Scientist: The surface this binder covers on ParE, a plasmid stabilization system protein from Bacteroidota, is an exposed strand edge and the adjoining faces of two helices. The binder is a 71-residue minibinder.

Target: MAREIVWTKRASNSFRRITNYLEYEFGEKTTRNFILRTFNVIDLLKANPEMGTIESFELGIFGFLITKHNRLFYRFSQLELILLNFFDTRSQRPKF

Starting binder: LRFRVEDPSDAFFLLFILYYIKKLSGGDEDEEVEVIDENGVVYTKSSLKKLSPKEKKLFKKNFKSFYNFIL

Backbone model:
Amino acid sequence: MAREIVWTKRASNSFRRITNYLEYEFGEKTTRNFILRTFNVIDLLKANPEMGTIESFELGIFGFLITKHNRLFYRFSQLELILLNFFDTRSQRPKF
Amino acid sequence: LRFRVEDPSDAFFLLFILYYIKKLSGGDEDEEVEVIDENGVVYTKSSLKKLSPKEKKLFKKNFKSFYNFIL
Repeated sequence: MAREIVWTKRASNSFRRITNYLEYEFGEKTTRNFILRTFNVIDLLKANPEMGTIESFELGIFGFLITKHNRLFYRFSQLELILLNFFDTRSQRPKF
Repeated sequence: LRFRVEDPSDAFFLLFILYYIKKLSGGDEDEEVEVIDENGVVYTKSSLKKLSPKEKKLFKKNFKSFYNFIL
């Protein structure tokens, strides 16, 4: 059974911001590789969301490193994988 | 393949991303890509054809690298 993937407003906005930054700073190839890696990670988490790390036990928030500099924060249930935020460790504070 | 978004303005961004990935993977499977917003509105490839000139301009500004690749 596959979970439905839900993009929160913050997750969509942060992902767009990161892809724009990468394309401006490092070009199309780097940006493409990041997008592919991100969606491979999402696919893995859809099937096995417990493979991430617990970031907040109280809020049920998990994390998974997409790259050295970018971490995905998410929640999940049996029915949904909810993407909360994409965080760049160099430039952003995590917001859930 | 189906994704939900909270903000309708992000639906087309995600739709473009999904088609971009599909092109890169060489995947031309028959699986349709759908994005659904919080109001239950469904976005597909045909929805891209219905963008107003204002929406196309805003989309182009926000999605430069993906806009040219897809369109």

Colleague: The binder's first strand pairs with the target strand at Ile5 and Trp7, while its first helix lies against target Phe15, Arg16, Ile35 and Phe39. All structures and binding changes here are computed, with no measurement to confirm them. Each round is compared with the incumbent, the best design so far.

Scientist: Characterise the binding outcome of Y20M with N62Y.

Colleague: Predicted binding is about unchanged, so neither is kept. Binder Met20 retains target Ile35 but loses the Arg32 contact tyrosine made. Binder Tyr62 leans on target Arg16 and Asn20, where asparagine only grazed Asn20. Gains and losses may cancel.

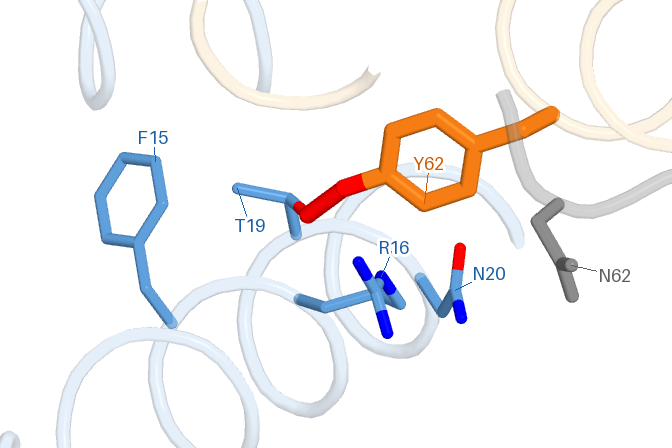
N62Y near target Arg16 and Asn20, with the old binder laid onto the new pose, the old side chain gray, the new orange and target residues blue. Each close-up shows one of several predicted models, with close polar atoms joined by dashes; the text counts only contacts that most of the models share.

Scientist: Should I expect L14S and F63L to boost binding?

Colleague: No, expect a decline, and the model cannot place the binder reliably. In the incumbent, Leu14 meets target Trp7 and Phe63 meets target Arg16. Both replacements are smaller, and serine is polar, so packing probably suffers.

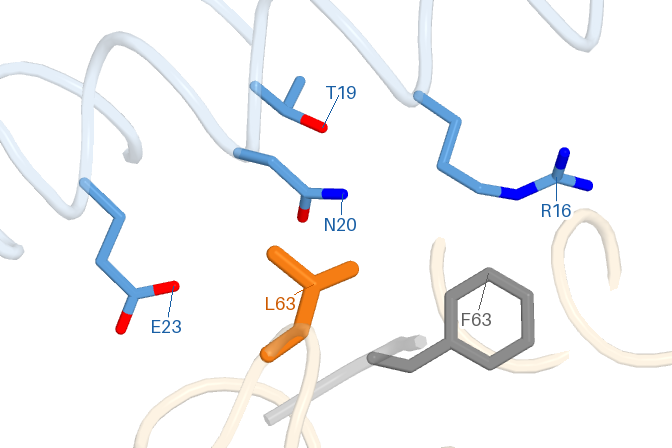
F63L near target Arg16, Thr19 and Asn20.

Scientist: Any binding benefit from I21E and L24R?

Colleague: None. They are a large predicted liability, with no dependable pose. Binder Ile21 and Leu24, in the first helix, cover target Ile35, Phe39, Leu36 and Arg32. Charges probably suit this largely hydrophobic patch poorly.

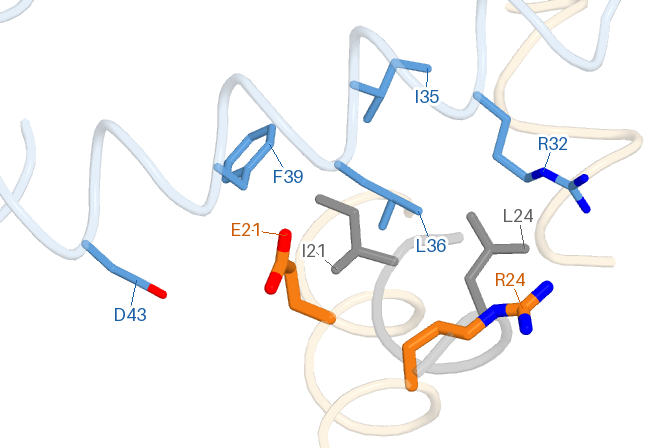
I21E and L24R near target Arg32, Ile35, Leu36 and Phe39.

Scientist: Verdict on F3K with L14F?

Colleague: Strongly detrimental in the prediction, and the pose is uncertain. Binder strand residue Phe3 nestles against target Ile5, Trp7 and Phe39. Lysine would bring charge among them, while a ring at binder position 14 might crowd the same tryptophan.

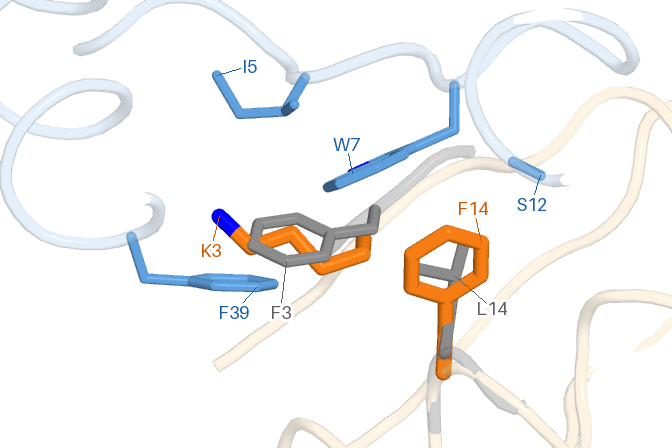
F3K and L14F near target Ile5, Trp7 and Phe39.

Scientist: Consider R4Q with L24A. Does the pair raise, lower or preserve binding?

Colleague: It lowers predicted binding and leaves the placement unresolved. Glutamine cannot reproduce the salt bridge from binder Arg4 to target Glu4, and alanine has less reach than leucine toward target Arg32 and Leu36. Either could matter.

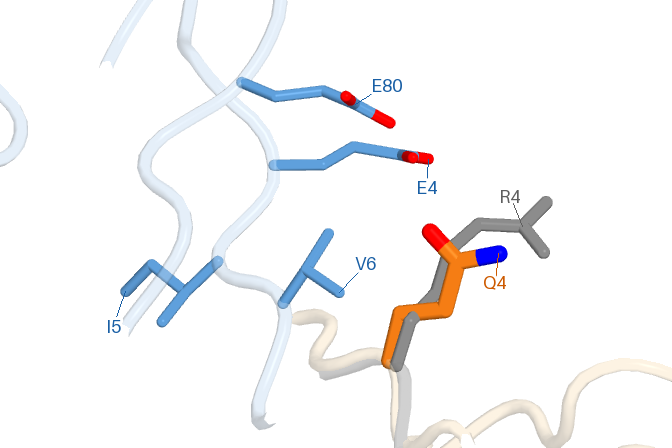
R4Q near target Glu4, Val6 and Glu80.

Scientist: Would you expect F3I and F66I to help this binder engage the target?

Colleague: Yes, they should help, and this becomes the incumbent. Binder Ile3 keeps target Ile5 and Trp7 but gives up Phe39. In the binder's last helix, Ile66 only brushes target Ile35, which phenylalanine rested against. Isoleucine generally suits strands, but these contacts don't explain the gain.

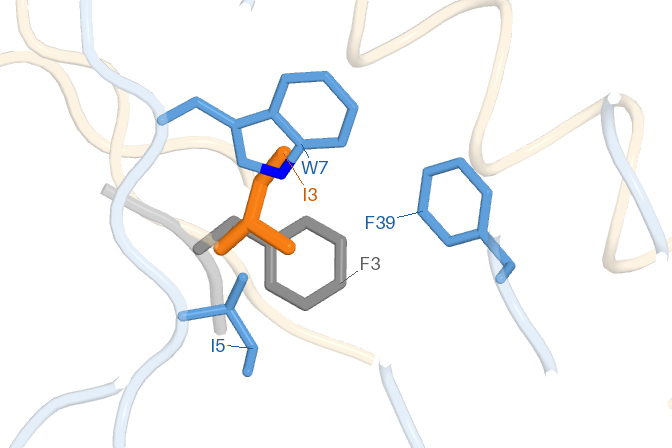
F3I near target Ile5, Trp7 and Phe39.

Scientist: What is the binding outcome of E6L with Y20E?

Colleague: Severely impaired predicted binding, without a trustworthy pose. Binder Glu6, just past the strand, lies against target Thr8 and hydrogen-bonds to the backbone of Trp7 and Lys9. Leucine has no polar side chain to offer there, and glutamate at binder position 20 would put charge beside target Ile35.

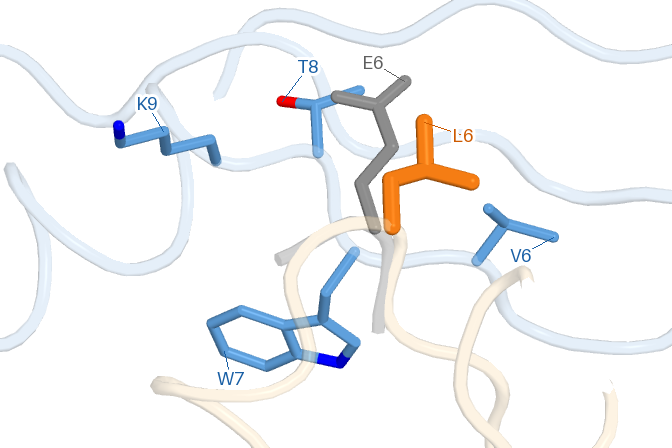
E6L near target Trp7, Thr8 and Lys9.

Scientist: Should I expect a boost from D10P and I21A?

Colleague: No, a decline is likely. Binder Pro10, early in the first helix, stays against target Ser12 but loses aspartate's salt bridge to Arg16. Binder Ala21 scarcely reaches target Ile35 and Phe39, suggesting that isoleucine's bulk is useful.

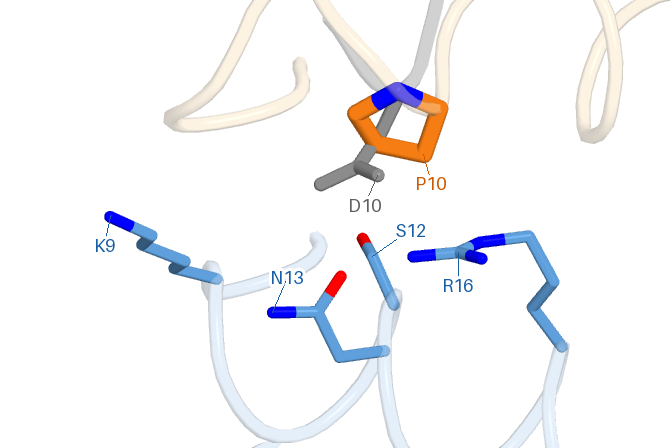
D10P near target Ser12 and Arg16.

Scientist: Any benefit from R2K and F13M?

Colleague: None. The model makes them a liability. Binder Lys2 loses arginine's salt bridge to target Glu4. Binder Met13 keeps target Arg16 and picks up Ser12, but loses Phe15, perhaps a better partner for an aromatic ring.

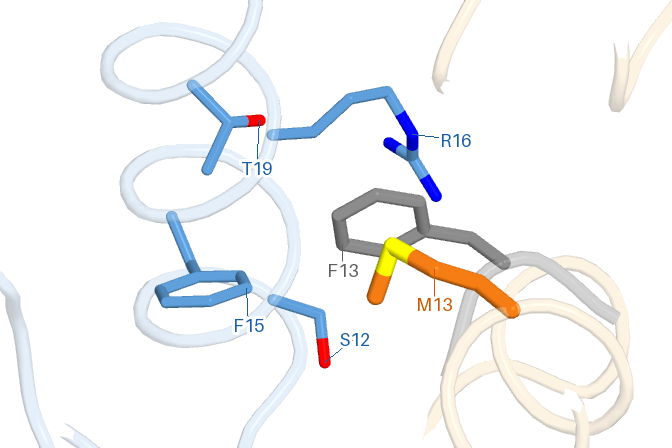
F13M near target Ser12, Phe15 and Arg16.

Scientist: Your verdict on D10R with L14M?

Colleague: Neutral by prediction, so the incumbent stays. Binder Arg10 trades the salt bridge with target Arg16 for a nearby like charge, but adds a hydrogen bond to target Asn13, which may compensate. Binder Met14 meets target Trp7 as leucine did.

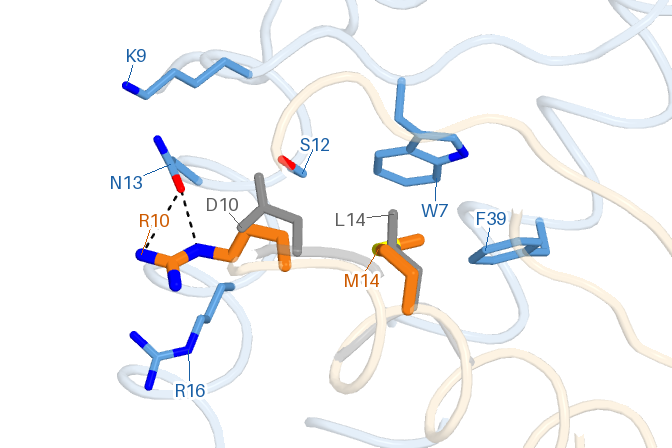
D10R and L14M near target Trp7, Asn13 and Arg16.

Scientist: Consider L14Q with I66V. Is binding raised, lowered or preserved?

Colleague: Lowered, the model says. Binder Gln14 still lies against target Trp7, and binder Val66 skims target Ile35 as isoleucine did. A polar amide may be a poorer neighbour for the tryptophan, though binder Phe63 also shifts from target Arg16 to Ile35.

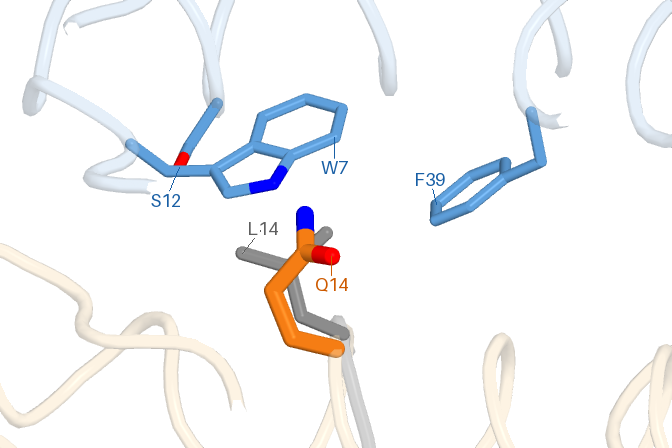
L14Q near target Trp7, Ser12 and Phe39.

Scientist: Would you expect F13L and L14A to help engagement?

Colleague: No, they should hinder it greatly, and no reliable pose emerges. These binder neighbours normally cover target Phe15, Arg16 and Trp7. Shrinking both probably leaves that surface underfilled.

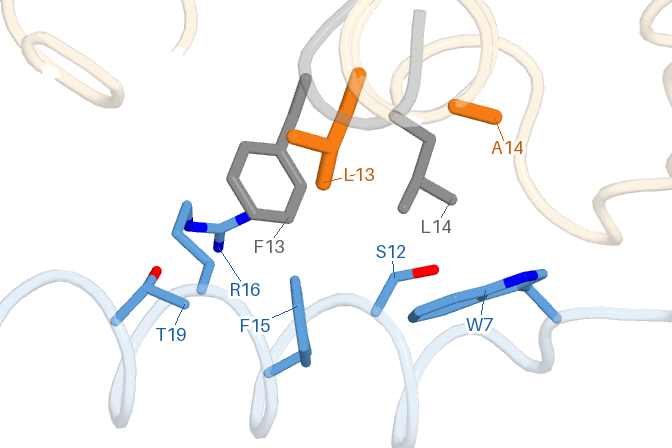
F13L and L14A near target Trp7, Phe15 and Arg16.

Scientist: Characterise the outcome of E6I with L24D.

Colleague: Predicted binding is heavily impaired, and the binder's position is unclear. Isoleucine removes the binder's polar group beside target Thr8 and Lys9, while aspartate replaces a hydrophobic partner of target Leu36 with a charge. The blame can't be apportioned.

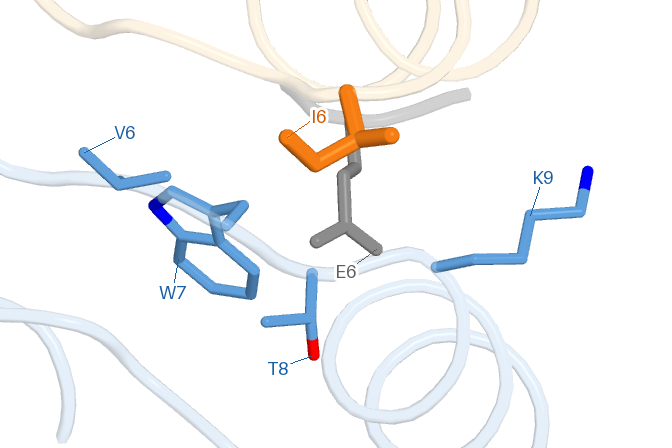
E6I near target Trp7, Thr8 and Lys9.

Scientist: Should F13G and F63H boost binding?

Colleague: No, expect a drop. Binder Gly13 has no side chain to cover target Phe15 and Arg16, and glycine tends to loosen helices. Binder loop residue His63 keeps target Arg16 but loses the Asn20 contact that phenylalanine makes in the incumbent.

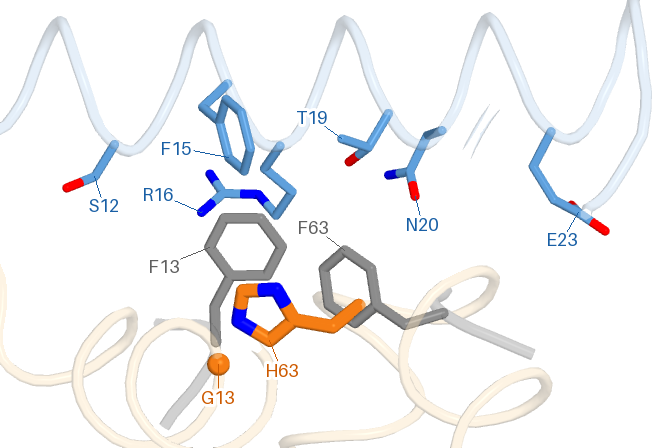
F13G and F63H near target Phe15, Arg16 and Asn20.

Scientist: Is there any binding benefit from E6Y and L14A?

Colleague: None. This is a major predicted liability. Binder Tyr6 keeps the backbone pairing with target Trp7 and touches Val6 and Thr8, but loses the hydrogen bond to Lys9. Binder Ala14 loses steady contact with target Trp7, consistent with that site needing a longer side chain.

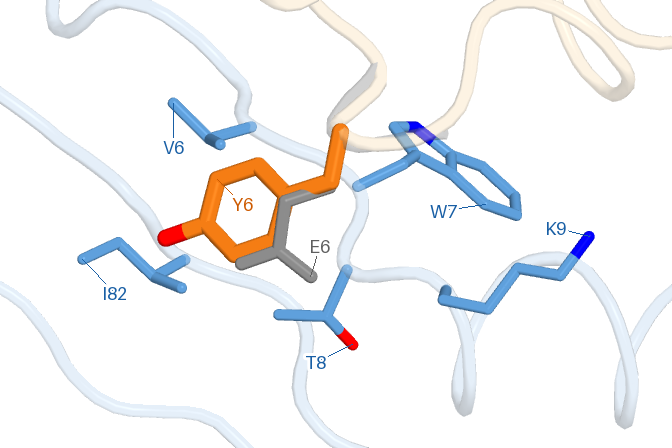
E6Y near target Val6, Trp7, Thr8 and Lys9.

Scientist: Verdict on D10N with Y19V?

Colleague: Beneficial in the model, and both enter the incumbent. Binder Asn10 exchanges the salt bridge to target Arg16 for hydrogen bonds with Ser12, Asn13 and Arg16. An amide can both donate and accept, which may suit this polar patch. Binder position 19 has no lasting target contact either way, though an indirect contribution is possible.

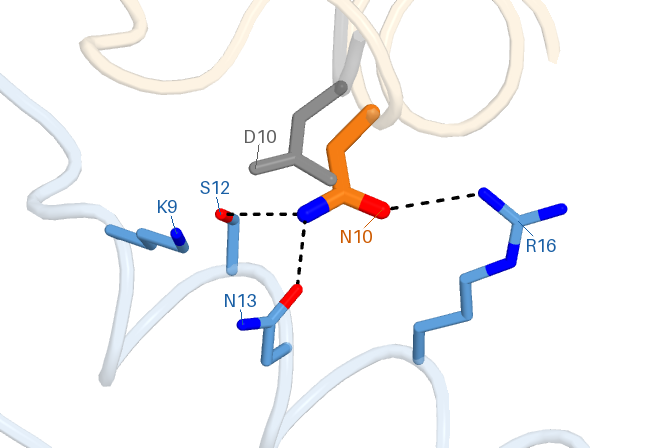
D10N near target Ser12, Asn13 and Arg16.

Scientist: Consider L14M with K64P. Do they raise, lower or preserve binding?

Colleague: They raise predicted binding, and both are carried forward. Binder Met14 maintains the contact with target Trp7. Binder Pro64 settles against target Glu23, which lysine hardly reached. New backbone hydrogen bonds link binder Lys61, Asn62 and Ile66 to target Tyr24, Asn20 and Glu23, respectively. Proline may steady the start of the last helix, though its effect isn't isolated.

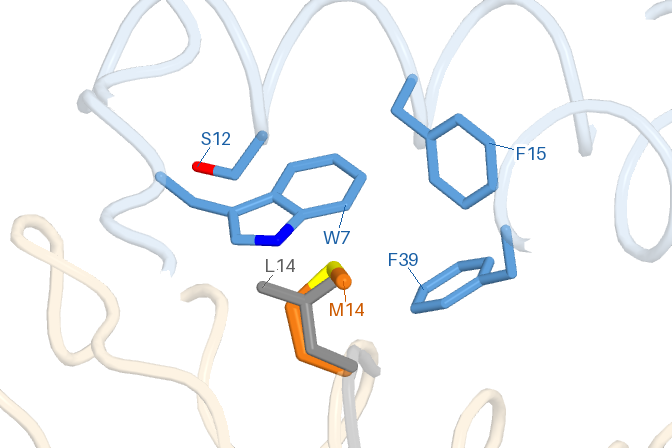
L14M near target Trp7, Phe15 and Phe39.

Scientist: Would you expect N10D and P64V to help the binder engage?

Colleague: No, they should hinder it, so the incumbent stands. Binder Asp10 regains the salt bridge to target Arg16 but gives up asparagine's hydrogen bonds. Binder Val64 only grazes target Glu23, and the backbone bonds that arrived with proline disappear. That fits a role for both original residues without separating them.

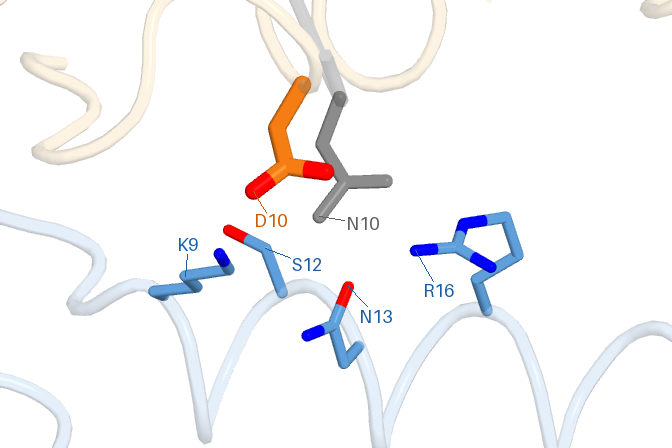
N10D near target Ser12, Asn13 and Arg16.

Scientist: Which design is best overall?

Colleague: The one carrying F3I, D10N, L14M, Y19V, K64P and F66I. Its predicted binding is far better than the starting binder's, and its interface is modelled with confidence.

Final binder: LRIRVEDPSNAFFMLFILVYIKKLSGGDEDEEVEVIDENGVVYTKSSLKKLSPKEKKLFKKNFPSIYNFIL

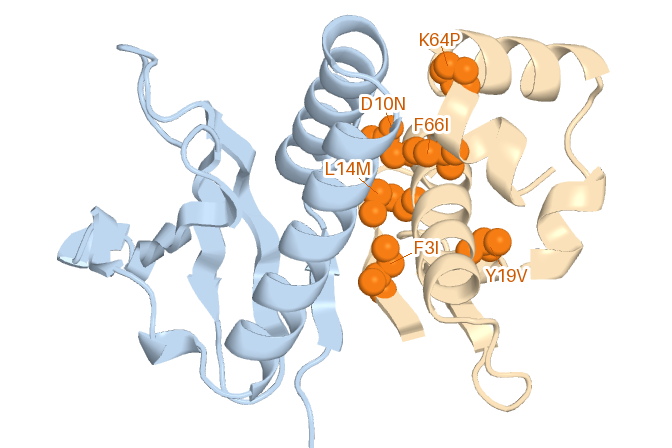
The final complex, with the target pale blue, the binder pale orange and side chains that differ from the start as orange spheres.

Scientist: So what does this target want from a binder?

Colleague: With the caution that substitutions came in pairs, the predictions favor a strand paired along target Ile5 and Trp7. On the binder, that means a hydrophobic residue such as Ile3, Arg2 and Arg4 facing target Glu4, and Glu6 just beyond.

Along the binder's first helix, they favor Asn10 at the polar patch, aromatic Phe13 against target Phe15 and Arg16, and methionine or leucine at position 14 against target Trp7. Binder Ile17, Leu18, Tyr20, Ile21 and Leu24 cover the hydrophobic face around target Ile35, Leu36 and Phe39. Farther along, binder Phe63 and Pro64 sit against the target helix from Arg16 to Glu23, with backbone hydrogen bonds nearby.

The predictions disfavor charges at binder positions 3, 20, 21 and 24, hydrophobic replacements for Glu6, polar or aromatic residues at 14, and small side chains at 13, 14, 21 and 24.